Nanobody mutations against a LeuA allosteric domain

Target, the allosteric (dimerisation) domain of a Chitinophagaceae 2-isopropylmalate synthase, LeuA: MKNSYLMHIDEQTTQGIPLEDISFLSSFKANLLEELLEEISVVEVTLSNPGSNEVAALIKVGAQSGEYTGYSVAIRWEAAIAKAFESIRYHIDLIANSPVKENIN

Starting nanobody: QVQLQESGGGLVQAGGSLRLSCTVSGRLPKYLILGWFRQAAGKGREFVAAMKWNNGVTYHTDSVKGRFTISKDSAKNTMYLQMNSLKPEDTAVYYCAHLNFLRRTLTPESALNWGQGTQVTVSS

Co-folded model of the target and the binder:
């Protein structure tokens, strides 16, 4: 339905990718993360060109628990975004399934 | 945000038993850690017990092992702390807490949200 978080997009590529397209894909991916996290308040998406034929996606997701950052480079902007979100999900799953330390400094 | 409400506190004689409840509401994320902490007069909050909601893994501080048991009823979204063989040293305000799984520690600094607390008083 409606997103419960703010989406901020900084499109810096030479392609000039439409913000609506970036927002649609990024919102879809961010909504999947909401199943894992207590509450997301902001999603920041930055697209840039690290080389002449590559797109880098930097994704920052702000939640009550902290900030989650994903970064990826790909030929297609859609893949760069998807992979950056996948790295965030992988990190969350890894930490959540790690042992909890009971009274360690 | 996860909402927490404790109940079940009261006055009990040493050697007695008491069961605390923490009702959980709001949108529950997949990775939820809930814990019990306690605060005796003049002291900081200390860890008592915790559980990972999705897989049931539990943790207890050494001083309560064998006496306190943490459990849940998923149908009622309620976590319990069964306290047996109570001692005067167990007297405290008991708090339910939603713990930040990213911290990977069971300390008050890991809490994202707290309940209002329920007083447990153990008389001799």
């Amino acid at each position: 339905m409606k997103n419960s978080y703010l989406m901020h997009i900084d499109e810096q590529t030479t392609q000039g990718i439409p913000l609506e397209d970036i927002s649609f894909l990024s919102s879809f991916k961010a909504n999947l993360l909401e199943e894992l996290l207590e509450e997301i308040s902001v999603v920041e998406v930055t697209l840039s060109n690290p080389g002449s034929n590559e797109v880098a996606a930097l994704i920052k997701v702000g939640a009550q628990s902290g900030e989650y950052t994903g970064y990826s480079v790909a030929i297609r902007w859609e893949a760069a975004i998807a992979k950056a979100f996948e790295s965030i999900r992988y990190h969350i799953d890894l930490i959540a399934n790690s042992p909890v330390k009971e009274n360690i400094n | 945000q996860v909402q927490l409400q404790e109940s079940g506190g009261g006055l009990v004689q040493a050697g007695g038993s008491l069961r605390l409840s923490c009702t959980v509401s709001g949108r529950l994320p997949k990775y939820l850690i809930l814990g019990w902490f306690r605060q005796a007069a003049g002291k900081g909050r200390e860890f008592v017990a915790a559980m990972k909601w999705n897989n049931g893994v539990t943790y207890h501080t050494d001083s309560v092992k064998g006496r306190f048991t943490i459990s849940k009823d998923s149908a009622k979204n309620t976590m319990y702390l069964q306290m047996n063989s109570l001692k005067p040293e167990d007297t405290a305000v008991y708090y339910c807490a939603h713990l930040n799984f990213l911290r990977r520690t069971l300390t008050p600094e890991s809490a994202l949200n707290w309940g209002q607390g329920t007083q447990v008083t153990v008389s001799s």

The target site takes in a helix end and loop at E34 to E39, a loop at Q64 and S65, strand residue Y68, the helix from I92 to N97, and the loop beyond it through E102. Numbering is sequential along each chain, with no antibody scheme. All structures and binding effects here are computed predictions, not measurements. Each trial mutates the best nanobody so far, which I call the template.

Trial 1. K52->R and N54->S are both in CDR2. K52 hydrogen bonds to the backbone of target A96 and S98, while N54 makes no lasting contact. The predicted call: this pair reduces binding. R52 keeps the same bonds, S54 stays out of the interface, and binder F101 loses target L37. Those contacts do little to explain the drop.

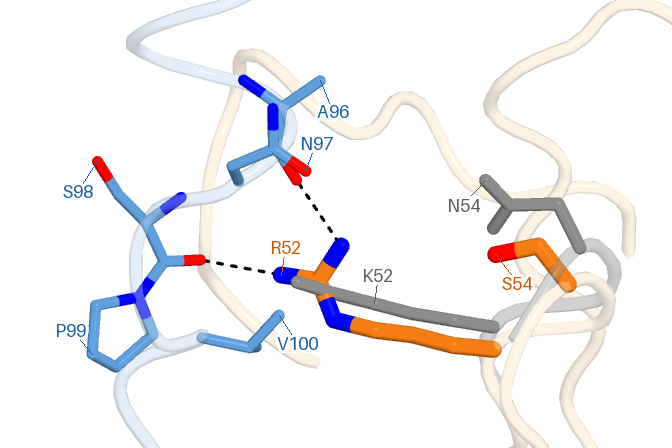
K52->R and N54->S near target A96 to V100, with old side chains gray, new ones orange and target residues blue. Here and below, any dashes link polar atoms that lie close in one sampled model; only those that persist from model to model count as bonds in the text.

Trial 2. L102->E and L112->G are in CDR3. L102 rests against target S65, Y68 and I95; L112 lies on Q64 and S65, with a backbone hydrogen bond to Q64. The model expects binding to fall. E102 hydrogen bonds to target S65 and Y68 but leaves I95, G112 disengages, and binder N100 loses its bond to S65. The new polar contacts may not repay the lost nonpolar surface.

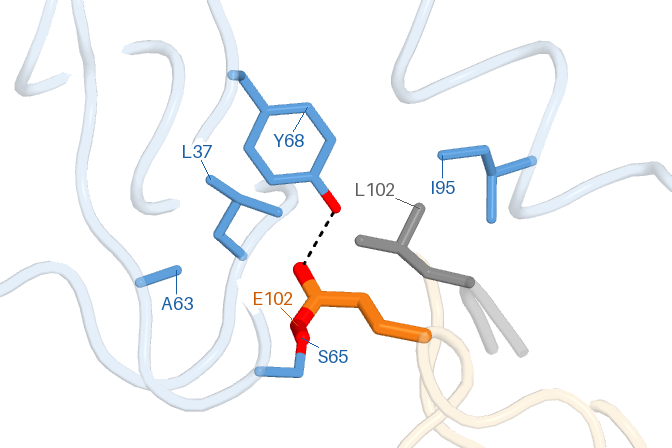
L102->E beside target S65, Y68 and I95.

Trial 3. K30->G in CDR1 comes with L106->I and L112->A in CDR3. K30 pairs backbones with target E35 and touches L36, L106 covers V100 and E102, and L112 meets Q64 and S65. This variant is predicted to perform far worse than the template. No reliable bound arrangement emerges. Disturbing separate patches at once may be too much, but I cannot single out a mutation.

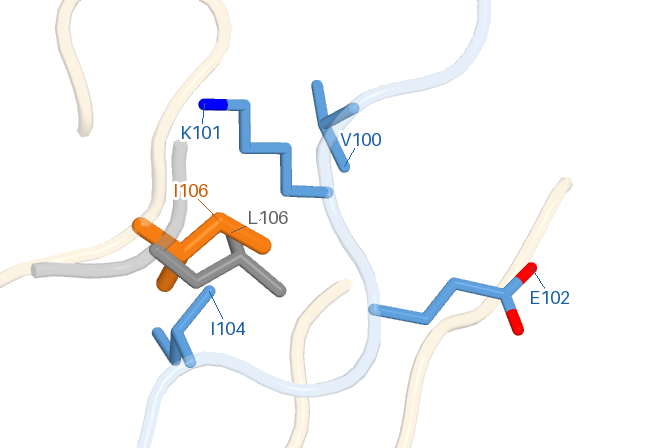
L106->I near target V100, K101 and E102.

Trial 4. F101->L changes a CDR3 ring that sits among target L37, I92, I95 and A96. Predicted binding is stronger, and this becomes the template. L101 touches only I95 and A96, while binder Y59 gains a hydrogen bond to the target's V100 backbone and binder L102 reaches G66. Leucine keeps the spot hydrophobic, and its smaller size probably lets the neighbours settle better.

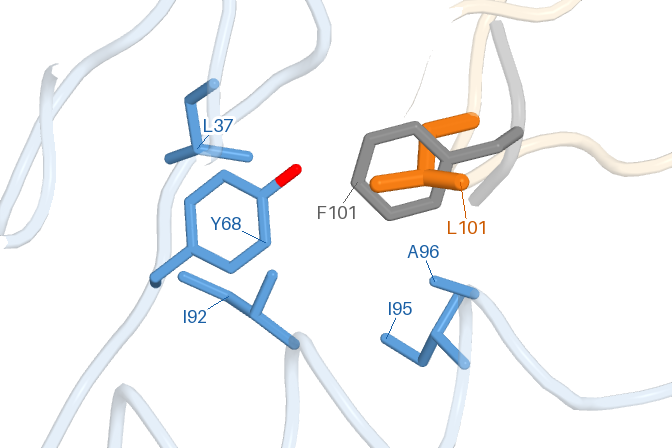
F101->L among target L37, I92, I95 and A96.

Trial 5. Next are P29->N in CDR1 and L102->F. P29 lies against target L37 and E38, and L102 against G66 and Y68. The prediction is sharply reduced binding. N29 hydrogen bonds to target E38 and the L36 backbone, and F102 spreads over L37, S65, Y68, I92 and I95. However, binder R27 and Y31 lose their bonds to the target backbone. Either mutation could be pushing CDR1 out of place.

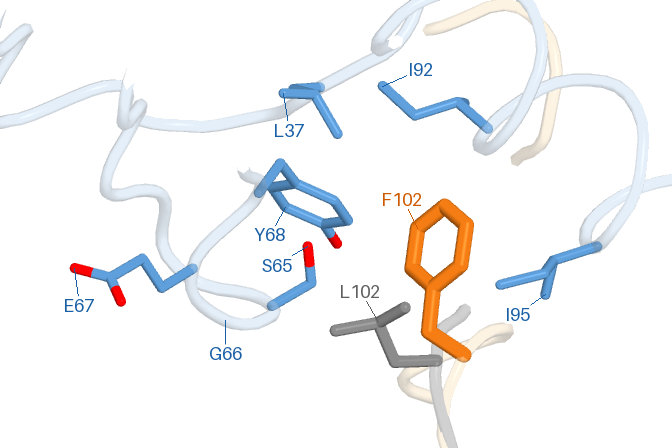
L102->F among target L37, S65, Y68, I92 and I95.

Trial 6. R27->L replaces a CDR1 arginine that hydrogen bonds to the backbone of target E34 and L37. The model expects binding to drop. L27 only grazes E38, and binder Y31 loses its backbone pairing with L36. A leucine side chain cannot donate hydrogen bonds, and it probably suits this acidic stretch less well than a positive charge does.

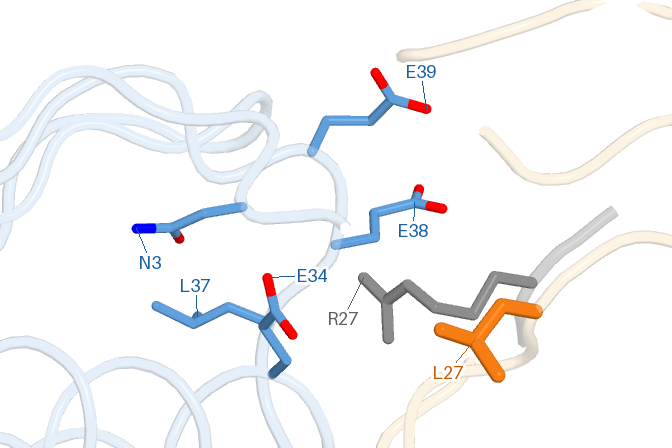
R27->L beside target E34, L37 and E38.

Trial 7. T105->S alters a CDR3 residue that just brushes target V100 and K101. The variant is predicted to perform on par with the template, which stays in place. S105 makes similarly faint contact with V100 and N103, so threonine's methyl group seems to contribute little.

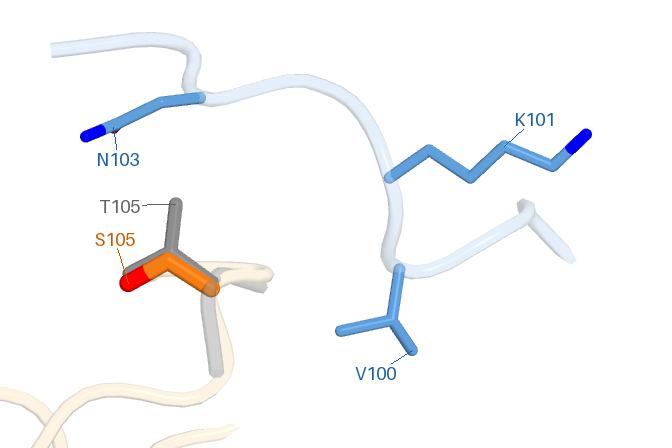
T105->S near target V100, K101 and N103.

Trial 8. I33->R in CDR1 joins L102->A and T105->Y. I33 skims target V100, L102 leans on G66 and Y68, and T105 brushes V100 and K101. Computed binding is stronger, and all three mutations enter the template. R33 and A102 touch the target only lightly, while Y105 lies against K101, N103 and I104. Binder framework residue F47 also reaches target E102. The broad tyrosine ring and the extra room at 102 may both help, but the credit stays shared.

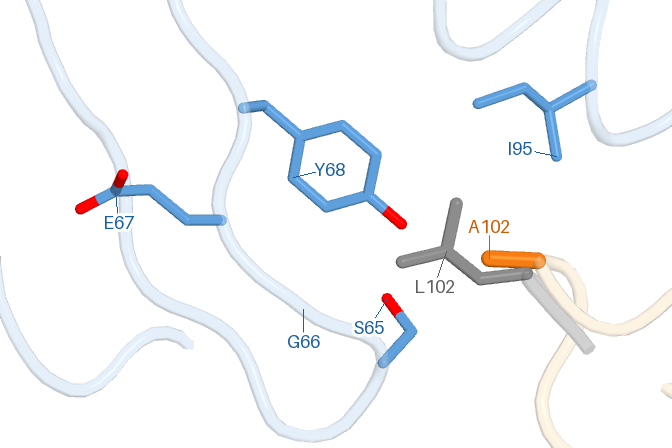
L102->A beside target S65, G66, Y68 and I95.

Trial 9. Here the mutations are K52->S, Y105->D and L112->H. K52 bonds to the backbone of target A96 and S98, Y105 covers K101, N103 and I104, and L112 touches E38 and Q64. The predicted call is reduced binding. S52 and D105 fall out of contact, and H112 keeps only Q64. Serine and aspartate are probably too short, and D105 forms no salt bridge despite target K101 being nearby.

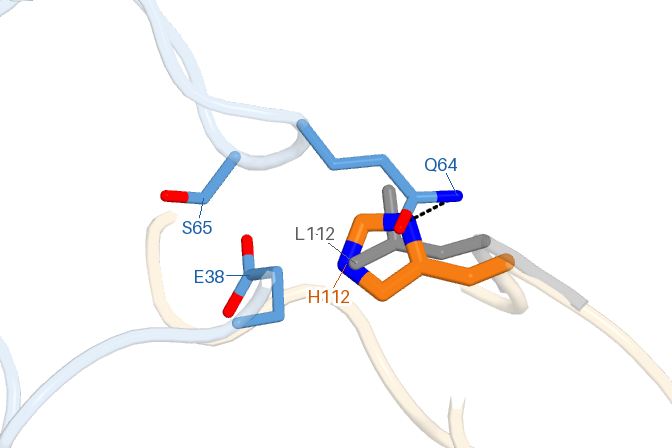
L112->H near target E38, Q64 and S65.

Trial 10. N100->K changes a CDR3 asparagine that sits against target S65 and hydrogen bonds to its backbone. The model expects binding to fall steeply. K100 still touches S65 but loses the bond, and farther off, binder R104 loses its backbone pairing with target K101. New bonds from binder R33 and Y59 do not compensate. The short amide likely positions CDR3 in a way that a long lysine cannot.

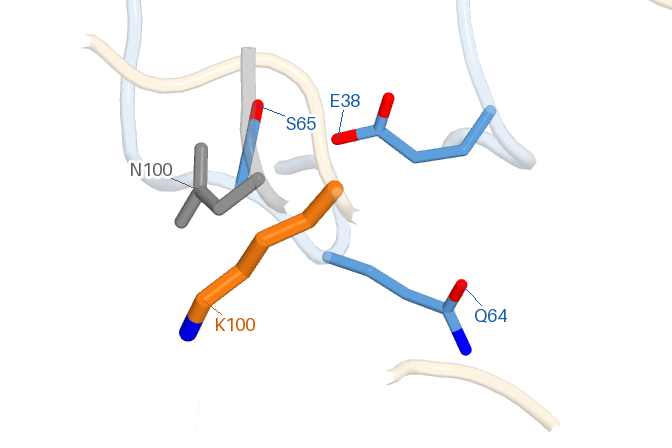
N100->K beside target E38, Q64 and S65.

Trial 11. A102->G removes a methyl group in light contact with target S65, Y68 and I95. This variant is predicted to perform worse than the template. G102 no longer reaches Y68, binder L101 loses I95, and binder N100 moves its hydrogen bond from the S65 backbone to that of Q64. Glycine may leave the loop too flexible.

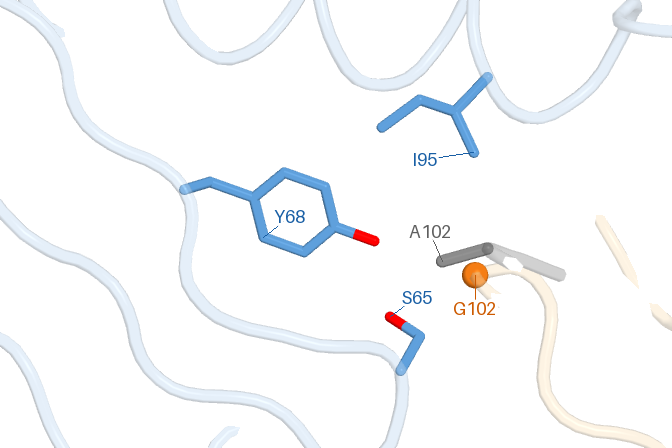
A102->G near target S65, Y68 and I95.

Trial 12. Y59->W in CDR2 comes with H98->Y and N100->S in CDR3. Y59 rests on target V100, H98 on E38, and N100 bonds to the S65 backbone. Predicted binding is much weaker. The larger rings keep their partners, while S100 bonds to the side chain of S65 instead. Losing that backbone bond echoes trial 10, though crowding by either ring could also matter.

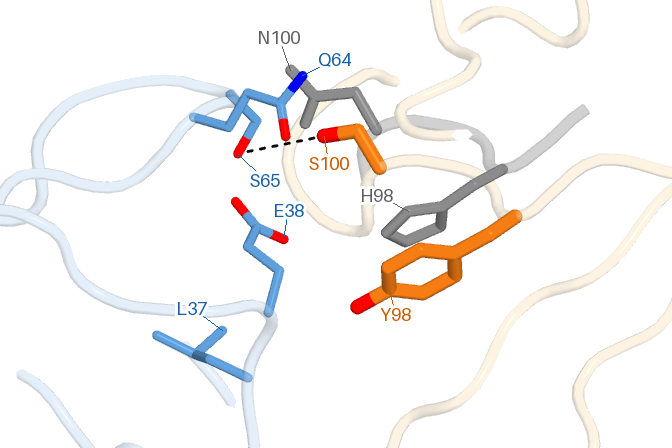
H98->Y and N100->S near target E38, Q64 and S65.

Trial 13. This set is P29->A, Y31->I and L101->Y. P29 contacts target L37 and E38, and L101 contacts I95 and A96. Y31, in CDR1, spans L36, I92, D93 and A96, hydrogen bonding to D93. The call is a large predicted loss of binding, and the model cannot place the nanobody with confidence. Isoleucine lacks the hydroxyl for D93, and tyrosine may crowd position 101, but both explanations are guesses.

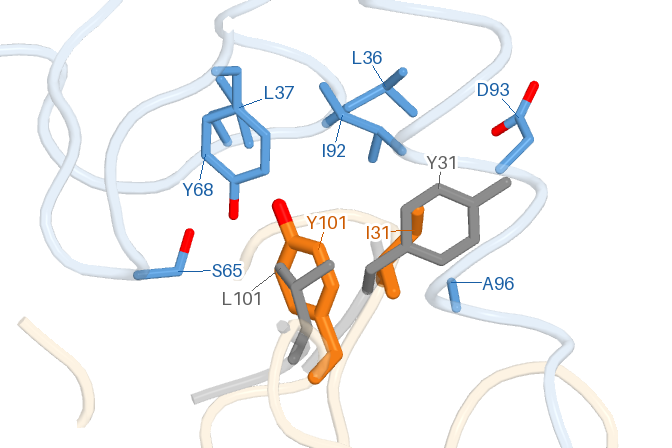
L101->Y and Y31->I near target L36, L37, I92, D93 and A96.

Trial 14. P29->T is paired with L112->M. P29 touches target L37 and E38, and L112 touches E38 and Q64. The model expects binding to rise, so both join the template. T29 lies along E35, L36 and E38 and hydrogen bonds to E38, while M112 rests on Q64 and S65. Binder H98 also bonds to E38, and R33 to the A96 backbone. Similar E38 bonds appeared in trial 5, so they are unlikely to be the whole reason; flexible methionine may also fit better.

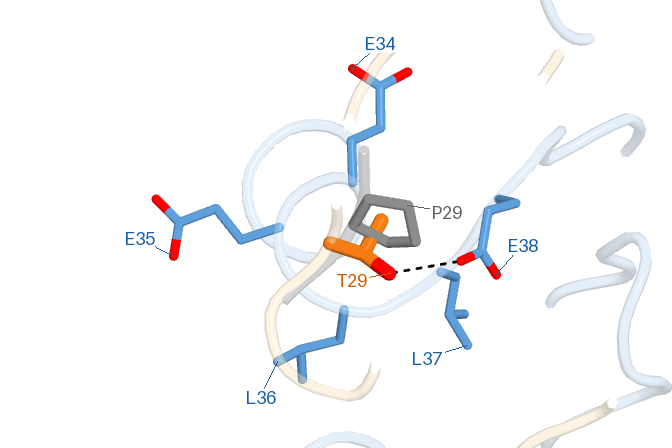
P29->T beside target E35, L36, L37 and E38.

Trial 15. The mutations are T29->R, Y31->R and K52->Y. T29 bonds to target E38, Y31 bonds to D93 while covering L36, I92 and A96, and K52 bonds to the A96 backbone. The variant is predicted to perform far worse than the template, with no dependable docking. Arginines might seem suited to these acidic residues, but charge probably cannot substitute for fit. As in trial 13, Y31 is only one of the suspects.

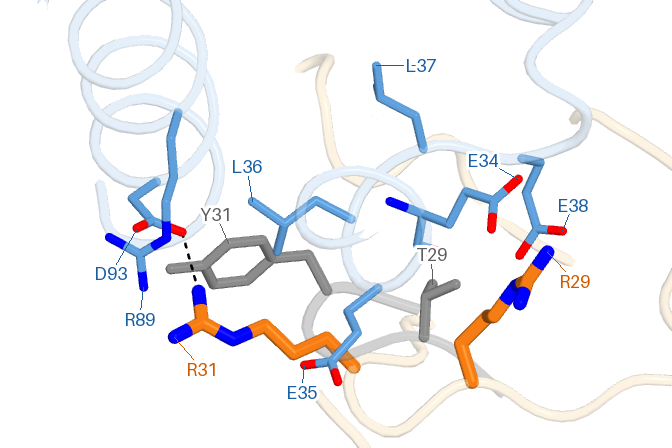
Y31->R and T29->R near target E35, L36, E38 and D93.

Trial 16. L106->R replaces a leucine that lies along target V100, K101 and E102 and pairs backbones with K101. Computed binding is much weaker. R106 forms a salt bridge with E102 but gives up V100 and K101, and binder R104 also loses its backbone bond to K101. An exposed ion pair is likely a poor trade for nonpolar contact and backbone pairing.

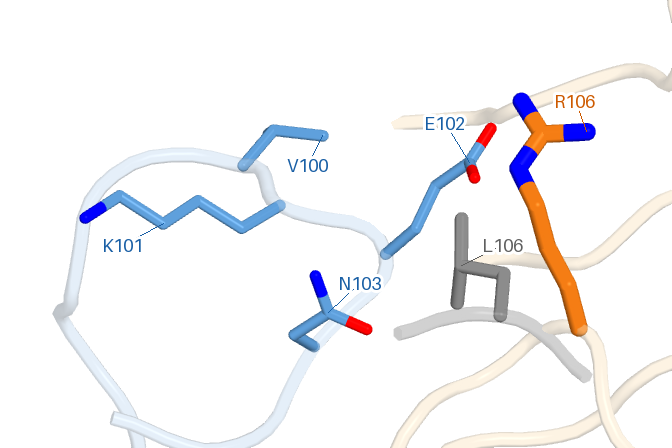
L106->R beside target V100, K101 and E102.

The best design overall is the template from trial 14, carrying P29->T, I33->R, F101->L, L102->A, T105->Y and L112->M. It is predicted to bind far better than the starting nanobody, with a confidently modelled interface.

Final sequence: QVQLQESGGGLVQAGGSLRLSCTVSGRLTKYLRLGWFRQAAGKGREFVAAMKWNNGVTYHTDSVKGRFTISKDSAKNTMYLQMNSLKPEDTAVYYCAHLNLARRYLTPESAMNWGQGTQVTVSS

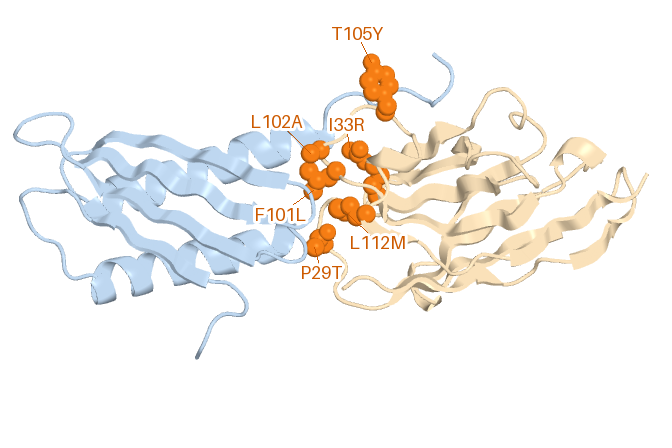
The whole final complex, with the target pale blue, the binder pale orange and side chains that differ from the start as orange spheres.

So what does this target want? Along its acidic E34 to E39 stretch, the predictions favor hydrogen bond donors: arginine at binder position 27 for the backbone, with T29 and H98 meeting E38. Against the target helix, they favor keeping Y31 for its ring and its bond to D93, with K52 and R33 reaching the A96 backbone. At the target's Q64 and S65 loop, they favor asparagine at 100 and a sizeable nonpolar residue at 112. Nearby, modest side chains do best: leucine over phenylalanine at 101, and alanine over glycine at 102. Along target V100 to E102, they favor leucine at 106, tyrosine at 105 and intact backbone pairing with K101.

The preferences at 27, 100, 101, 102 and 106 have support from single mutations, while the rest lean on combined changes and contacts. The predictions argue against glycine in the contact loops, against swapping a well-seated hydrophobic residue for a charge, and against giving up bonds to the target backbone just to add contacts elsewhere.